A nanobody against a YwpF-like family protein

The nanobody covered a mixed surface on its target, a YwpF-like family protein from Bacillaceae. Its CDR2 and CDR3 lay across strands carrying both polar and hydrophobic side chains, and CDR3 also reached a neighbouring helical stretch with several charged residues. All structures and binding effects described here came from computation, with nothing measured.

Target sequence: MKTFKLIEFQMENKEKKVVHIPLTDGLIINKENEKNTWLIELFIEEKYANRFDEFTMDDEIPVQVIITKQENNPAFFTMKLVSQKKIDSFYSILLEGQLSKPPFSFAEQLLESLIEKGLTGPTLLSSFQEKIRNQRKAGHTKQLDQKKH

Starting nanobody: QVQLQESGGGLVQAGGSLRLSCAASGGIDSSYVMAWFRQAPGKAREFAAGIYGSDDSTDYEDSVKGRFTISRDNAKNTMYLQMNSLKPEDTAVYYCAADRYYPGLGIKNPSNYAYWGKGTQVTVSS

Predicted starting complex, target first:
């Protein structure tokens, strides 16, 4: 079981909009089990907890996170809400799920961002390939920890 | 195309308040992430506060949480940073930053932002 610090957490709501959840603290845990299960525990202020009220335990929630350091590339998960517990003026939100591929729009929106920054031609291509390669590396590294067992 | 202009910096005594403004032009809308970064002399540019999306989700660097409040007026394309209980450690050049959102965008990483203002100096005397 490997535990990592969660730096940023964003999720897609039922309207398909991405919502950023400010963290007081957060952990992501690779259970290292046969199902390749990951846990996310969010410790958040009460005012942000209602953003989870629309989900049932069966809803799949697309999640994107920054793990360990703020400079790292995102990792993507498909998660389900496990529990939502009030602890004083905070909430503990527990999610469980699987590492996923980037959403369909990731490459398109990344490309739009690079074009808007003024990149063209070979520079645009190399920058796009580097961002895609680095995203793959971040997700792939987490999966490799499962194969040693 | 996107242009950002900060204002509202200045000299203030410890315990005082300032309100920074960032006027945006050139096609910014609610799909953009906007943030304030700050750079003290001899240090790297660091995340202070950010605001995301049409629901105005916010996040803060730990040392400013509870003292700074970020907000946005999308009709005026203007972002604000209300800074209360200022400390000498808050002395820095404050930069407005923006970028179009894409999945996985880390809002605390300055390398993810294409558009920057020129900065406004905030000096907090003891």
């Amino acid at each position: 079981m490997k535990t990592f610090k969660l730096i940023e957490f964003q999720m897609e709501n039922k309207e398909k909009k991405v919502v950023h959840i400010p963290l007081t603290d957060g952990l992501i845990i690779n259970k290292e089990n046969e199902k390749n299960t990951w846990l996310i525990e969010l410790f958040i202020e009460e005012k942000y907890a209602n953003r989870f009220d629309e989900f049932t335990m069966d809803d799949e929630i697309p999640v994107q996170v920054i793990i360990t350091k703020q400079e790292n590339n995102p990792a993507f998960f498909t998660m389900k809400l496990v529990s939502q517990k009030k602890i004083d003026s905070f909430y503990s939100i527990l999610l469980e799920g699987q590492l996923s591929k980037p959403p369909f729009s990731f490459a398109e929106q990344l490309l739009e961002s690079l074009i808007e920054k003024g990149l063209t031609g070979p520079t645009l291509l190399s920058s796009f390939q580097e961002k895609i390669r680095n995203q793959r590396k971040a997700g792939h590294t987490k999966q490799l920890d499962q194969k040693k067992h | 195309q996107v242009q950002l202009q900060e204002s509202g910096g200045g000299l203030v005594q410890a315990g005082g308040s300032l309100r920074l403004s960032c006027a945006a032009s050139g096609g910014i809308d609610s799909s953009y992430v906007m943030a304030w970064f700050r750079q003290a002399p001899g240090k790297a540019r660091e995340f202070a506060a950010g605001i995301y999306g049409s629901d105005d989700s916010t996040d803060y660097e730990d040392s400013v949480k509870g003292r700074f409040t970020i907000s946005r007026d999308n009709a005026k394309n203007t972002m604000y940073l209300q800074m209360n209980s200022l400390k000498p450690e808050d002395t820095a050049v404050y930069y407005c930053a923006a970028d179009r959102y894409y999945p996985g965008l880390g809002i605390k990483n300055p390398s993810n932002y294409a558009y920057w203002g020129k900065g406004t100096q905030v000096t907090v005397s003891s």

Residues are numbered sequentially along each chain, without an antibody numbering scheme. Each design was built on, and compared with, the best one so far, called the parent.

1. S57N changed a CDR2 serine that hydrogen-bonded to target R51. With this substitution introduced, predicted binding improved greatly, and the design became the parent. The asparagine hydrogen-bonded to the backbone of target V18 and H20 and rested against H20. Its longer amide side chain probably helped by reaching a strand that the serine had not engaged.

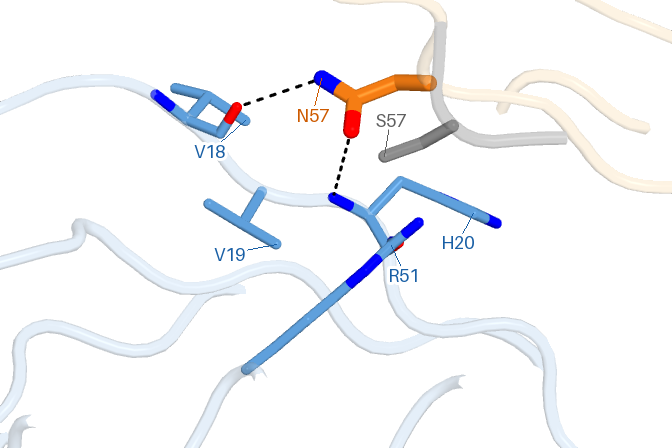
S57N beside target V18, V19, H20 and R51, with the old side chain in gray, the new one in orange and target residues in blue. These views use one predicted model apiece and draw its polar contacts as dashes; some don't hold up in repeat predictions, and the text doesn't count them.

2. Y101V replaced a CDR3 tyrosine that hydrogen-bonded to target Q10 and lay against V18. Computed affinity decreased, and the parent was kept. The valine only grazed target V18, and binder N57 lost its bond to the V18 backbone. A short, branched side chain probably could supply neither the ring's reach nor its polar tip.

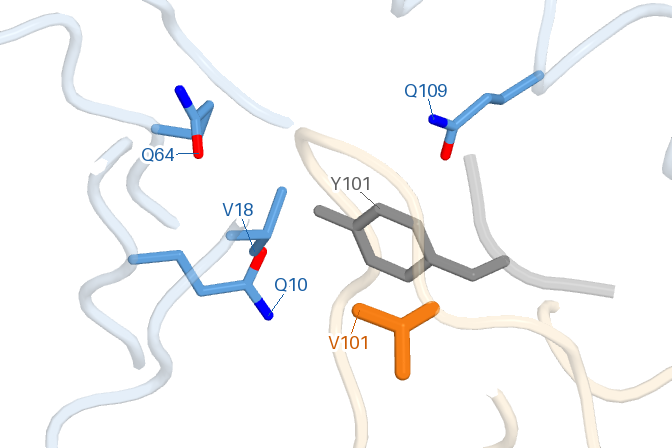
Y101V with target Q10, V18, Q64 and Q109.

3. K108Y altered a CDR3 lysine that lay along target E8 and also bonded to it through the backbone. In this variant the modelled interaction was strongly disfavoured, so the lysine stayed. No reliable binding pose emerged, leaving no new contacts to inspect. A flexible, positive side chain may have suited the acidic E8 better than a bulky ring.

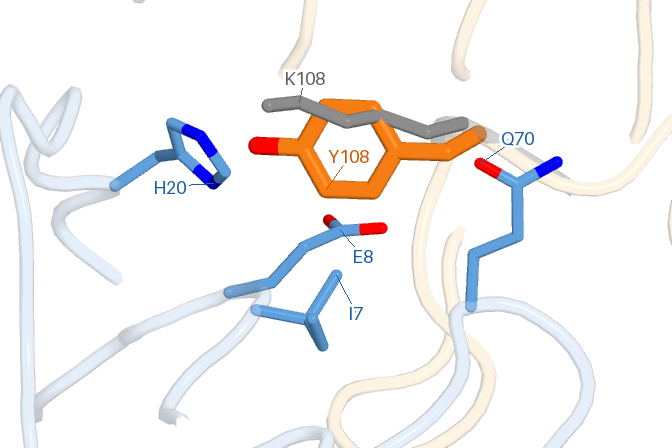
K108Y laid onto the parent's pose, with target I7, E8, H20 and Q70.

4. Y52F+N57S+Y115V changed two CDR2 residues that touched target H20, along with a CDR3 tyrosine bonded to the backbone of target E116. The complex was predicted to be less stable, and the design was dropped. The binder shifted: F52 still met target H20, S57 lay against target Y48, and V115 had no lasting partner. Undoing the asparagine at 57 plausibly contributed, though its share could not be separated from the others.

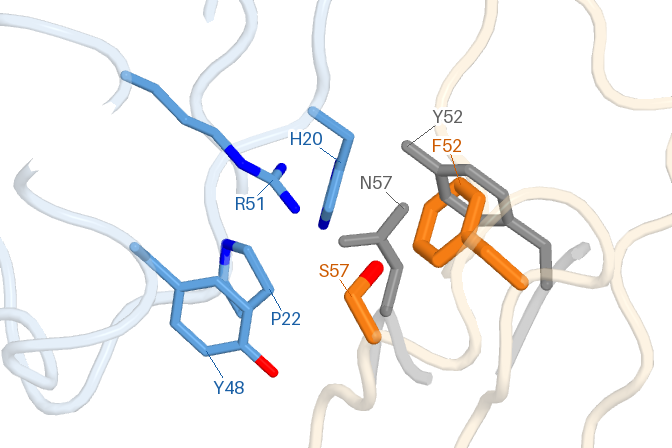
N57S and Y52F with target H20, P22, Y48 and R51, the parent laid onto the new pose.

5. D59L replaced a CDR2 aspartate that hydrogen-bonded to target H20 and sat against both H20 and P22. With leucine present, binding appeared greatly diminished in the model, and the parent stood. The variant could not be placed on the target with confidence. Leucine is similar in size but has no polar group, which suggested that the bond to the histidine mattered.

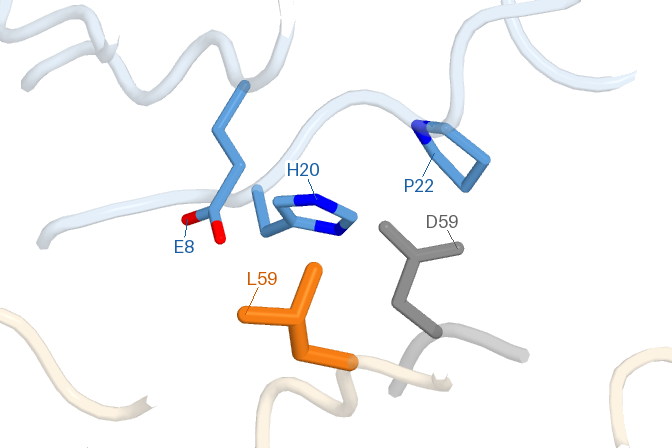
D59L with target E8, H20 and P22.

6. Y102M exchanged a CDR3 tyrosine that rested on the target helix at F106, Q109 and L110. The variant's predicted affinity decreased, and the tyrosine was retained. Methionine touched the same residues, although binder Y115 lost its bond to the target E116 backbone and binder N57 no longer leaned on target H20. A rigid, flat ring may have fitted this patch better than a flexible chain.

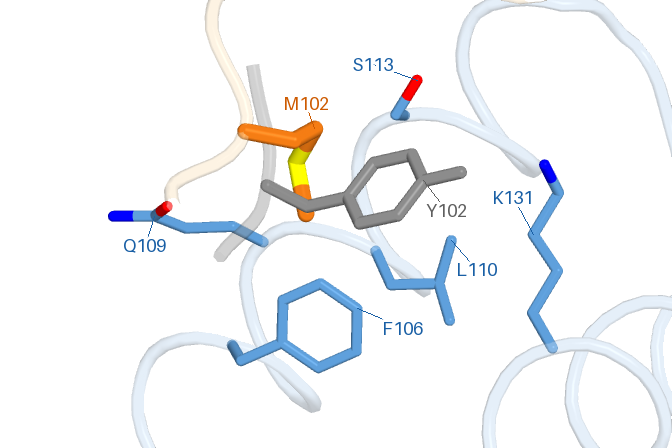
Y102M with target F106, Q109, L110, S113 and K131.

7. Y52A+L105N+N109Y changed the CDR2 ring against target H20, a CDR3 leucine whose backbone bonded to target Q10, and a CDR3 asparagine against the target loop at Q70 and E71. Once these were introduced, predicted binding weakened sharply, and none was kept. The model found no dependable pose. Lost packing at 52, added polarity at 105 or crowding at 109 could each have been responsible.

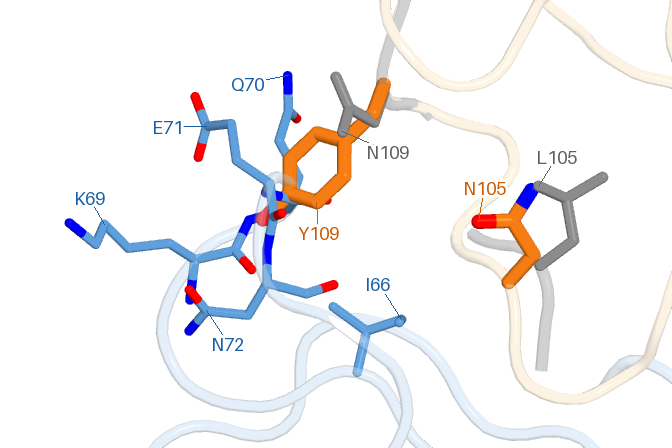
N109Y and L105N laid onto the parent's pose, with target I66, K69, Q70, E71 and N72.

8. Y52F+P103F+I107V involved two residues that touched target H20, with I107 also bonding through its backbone to target E8. The binder's P103, in CDR3, lay against target F76, P103, F106 and Q109. Computed affinity increased, and all three substitutions passed into the new parent. F103 spread across the target strands, touching Q10, M11, E12, V18, P62, V63, Q64 and F76, as well as the target's own P103. F52 stayed on H20, V107 kept the backbone bond, and binder N57 traded its bond to target V18 for one to R51. Burying a ring in this largely hydrophobic site was a plausible source of the gain, but P103F was not tested alone.

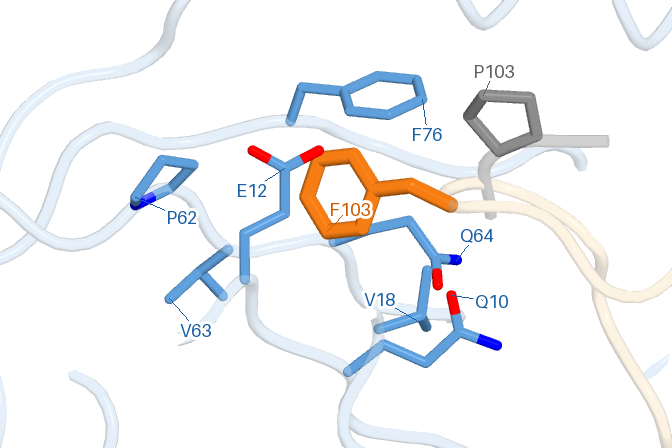
P103F with target Q10, E12, V18, P62, V63, Q64 and F76.

9. D59Y+S111L+Y113K replaced the aspartate at target H20 and P22, a CDR3 serine whose backbone bonded to target K117, and a tyrosine that just brushed K117. The predicted interaction was heavily disfavoured, and the parent was unchanged. No convincing arrangement of the complex was found. This agreed with D59L in pointing to a need for the aspartate, although the other two substitutions may have added to the loss.

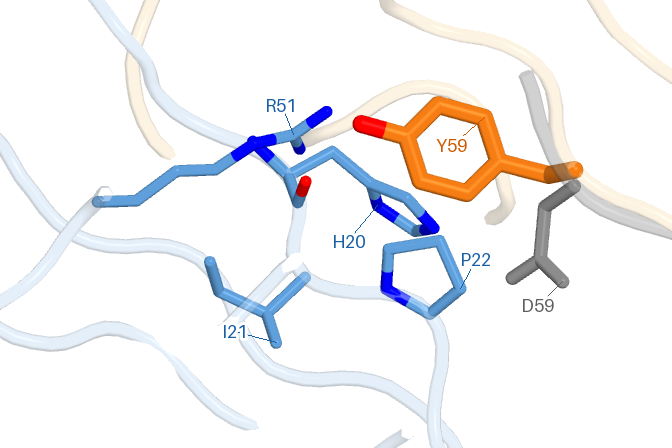
D59Y laid onto the parent's pose, with target H20, I21, P22 and R51.

10. Y102F removed the hydroxyl from the ring then lying on target F106 and Q109. The modelled complex was less stable, so the parent kept its tyrosine. Phenylalanine held both contacts and also touched target L110. The contacts did not explain the decline.

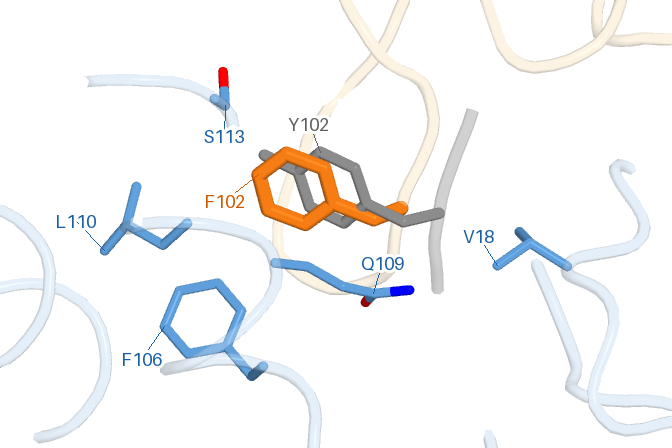
Y102F with target V18, F106, Q109, L110 and S113.

11. R100G+L105Q+V107N changed a CDR3 arginine salt-bridged to target E112 and E116, and two residues whose backbones bonded to target Q10 and E8, respectively. In their presence, computed binding appeared much diminished, and the design was set aside. Its pose was too uncertain to interpret. Glycine could not have kept the salt bridges, and extra flexibility together with two new polar side chains may have unsettled the loop.

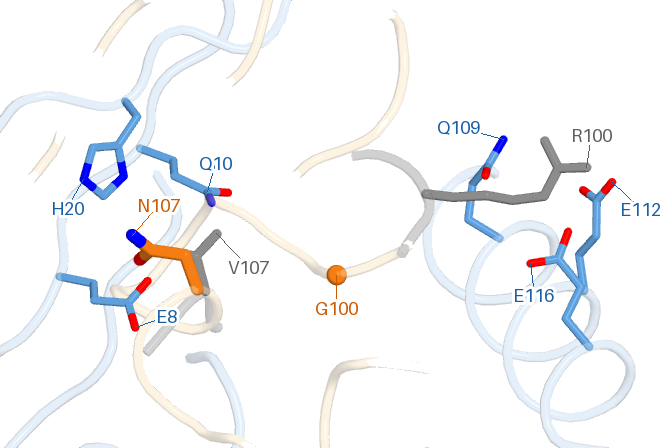
R100G and V107N laid onto the parent's pose, with target E8, Q10, H20, Q109, E112 and E116.

12. Y32W+R100K+L105Y altered a CDR1 tyrosine that by then had no persistent target contact, the arginine paired with target E112 and E116, and the leucine bonded to target Q10. This variant's predicted affinity decreased, and it was not carried forward. K100 preserved both salt bridges, while W32 only skimmed E116. The backbones of binder G104 and Y105 bonded to target Q64 in place of Q10, and binder Y102 came off target F106. That rearrangement of CDR3 may have been the cost, but it could not be assigned to one substitution.

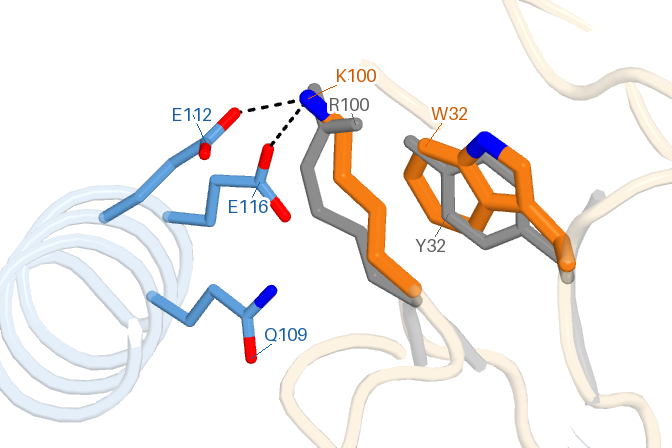
R100K and Y32W with target Q109, E112 and E116.

13. F52M+Y102H+F103Y exchanged three rings: F52 on target H20, Y102 on target F106 and Q109, and F103 in the site around target V18, P62 and V63. With these introduced, modelled binding weakened, and the parent remained. M52 still touched H20, but H102 left the helix and made only glancing contact with target Q10 and Q64. Y103 covered part of the old site and reached target F106. Lost packing on the helix seemed a likely contributor.

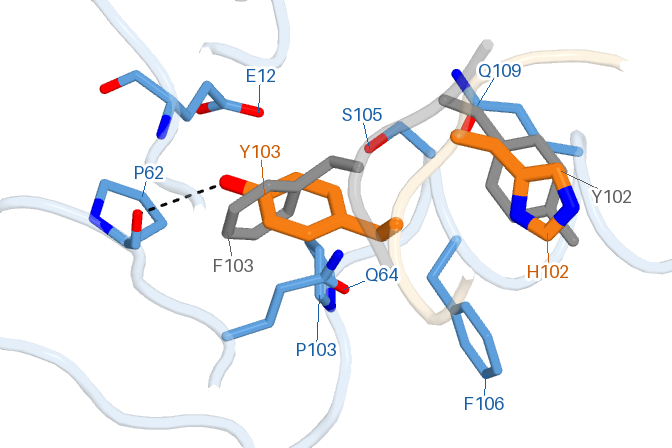
F103Y and Y102H with target E12, P62, Q64, P103, S105, F106 and Q109.

14. G53L+N57T+Y102F changed a CDR2 glycine with no regular target partner, the asparagine bonded to target R51, and the tyrosine on target F106 and Q109. Expected affinity increased, and this design became the parent. T57 kept the R51 bond and nestled against target P22 and R51, F102 added target L110, and L53 made no lasting contact. Binder D99 regained a salt bridge to target K117, and binder Y101 a bond to target Q10. Since Y102F alone had been unfavourable on the same parent, the gain presumably depended on one or both CDR2 substitutions, perhaps through threonine's packing or a change in loop shape.

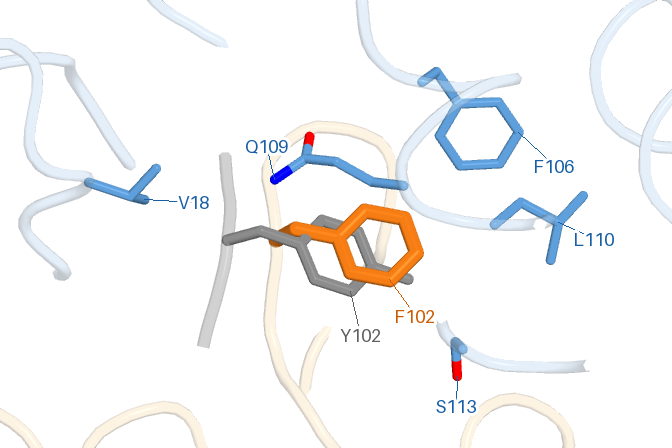
Y102F shown with target V18, F106, Q109, L110 and S113.

15. F103Y added a hydroxyl to the ring lying among target Q10, M11, V18, P62, V63, Q64 and P103. The predicted interaction was essentially unaffected, and the parent kept phenylalanine. Tyrosine occupied much the same site and hydrogen-bonded to the backbone of target V63 and Q64, while binder Y101 lost its bond to target Q10. The new bonds may simply have offset that loss and the cost of taking a hydroxyl out of water.

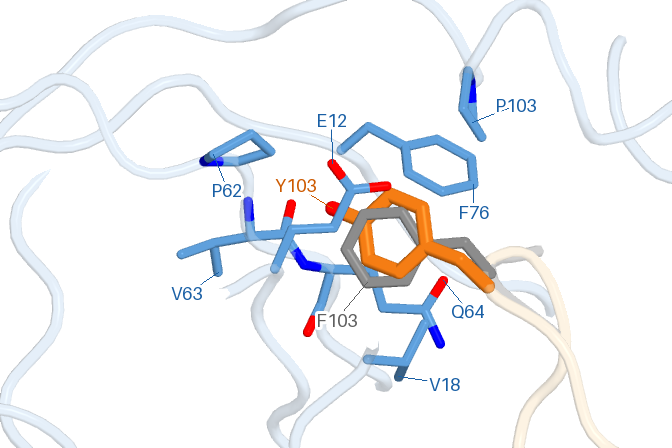
F103Y with target E12, V18, P62, V63, Q64, F76 and P103.

16. F52L+D55T+F102L replaced the ring on target H20, a CDR2 aspartate at the fringe of target R51, and the ring on target F106, Q109 and L110. The complex was computed to be much less stable, and the design was discarded. L52 still met H20, T55 had no consistent contact, and L102 retained only Q109. Binder Y101, G104 and L105 all lost their bonds to target Q64. A smaller side chain at 102 may have loosened the CDR3 tip, though the CDR2 substitutions could also have contributed.

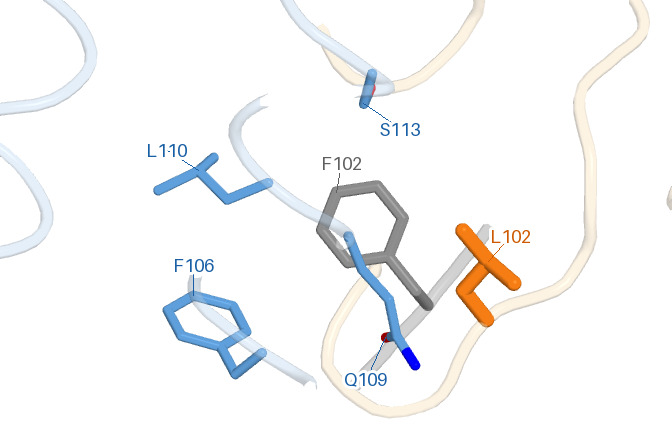
F102L with target F106, Q109, L110 and S113.

17. F103Q+G104I+S111E changed the ring seated on the target strands, the glycine whose backbone bonded to target Q64, and a serine in faint contact with target K131. With these present, predicted binding appeared severely diminished, and the parent was retained. The binder moved, leaving Q103 against target S113, I104 hardly reaching target Q10 and E111 without a stable partner. Binder Y101 also lost its hold on Q10. Removing the ring while enlarging the adjacent glycine probably kept the loop tip from seating.

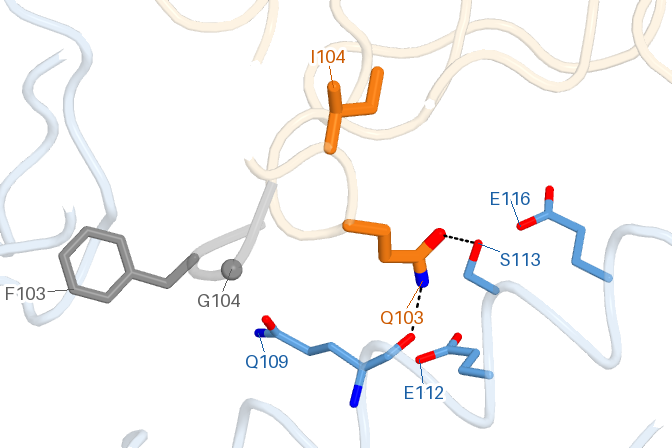
F103Q and G104I with target Q109, E112, S113 and E116, the parent laid onto the new pose.

The best overall was design 14, which differed from the start by Y52F+G53L+S57T+Y102F+P103F+I107V. It was predicted to bind far better than the starting nanobody, and its interface was modelled with confidence.

Final nanobody: QVQLQESGGGLVQAGGSLRLSCAASGGIDSSYVMAWFRQAPGKAREFAAGIFLSDDTTDYEDSVKGRFTISRDNAKNTMYLQMNSLKPEDTAVYYCAADRYFFGLGVKNPSNYAYWGKGTQVTVSS

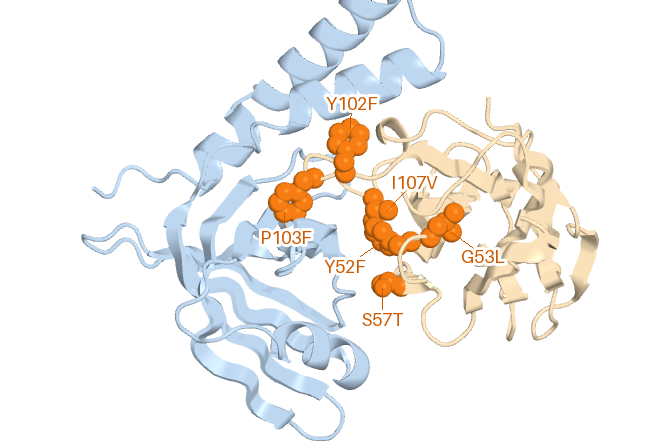
The whole final complex, with the target in pale blue, the binder in pale orange and side chains that differ from the start as orange spheres.

The predictions favoured a binder with three consecutive aromatic residues in CDR3. Tyrosine at 101 bonded to target Q10 and Q64 and lay on V18. Tyrosine or phenylalanine at 102 covered the target helix around F106, Q109 and L110, with tyrosine ahead in the only direct comparison. Phenylalanine or tyrosine at 103 filled the site around target V18, P62, V63 and Q64. Beyond these rings, the binder backbone at 104 and 105 held target Q64, and at 107 and 108 held target E8, while binder D99 and R100 paired with target K117 and E116. In CDR2, the favoured designs had a ring at 52 and aspartate at 59 against target H20, with asparagine or threonine at 57.

The clearest things to avoid, from single substitutions, were leucine at 59, tyrosine in place of the lysine at 108, valine at 101 and methionine at 102. Less certainly, because they came only in combinations, the predictions also argued against glycine at 100, leucine or histidine at 102, bulk at 104, and polar amides at 103, 105 or 107.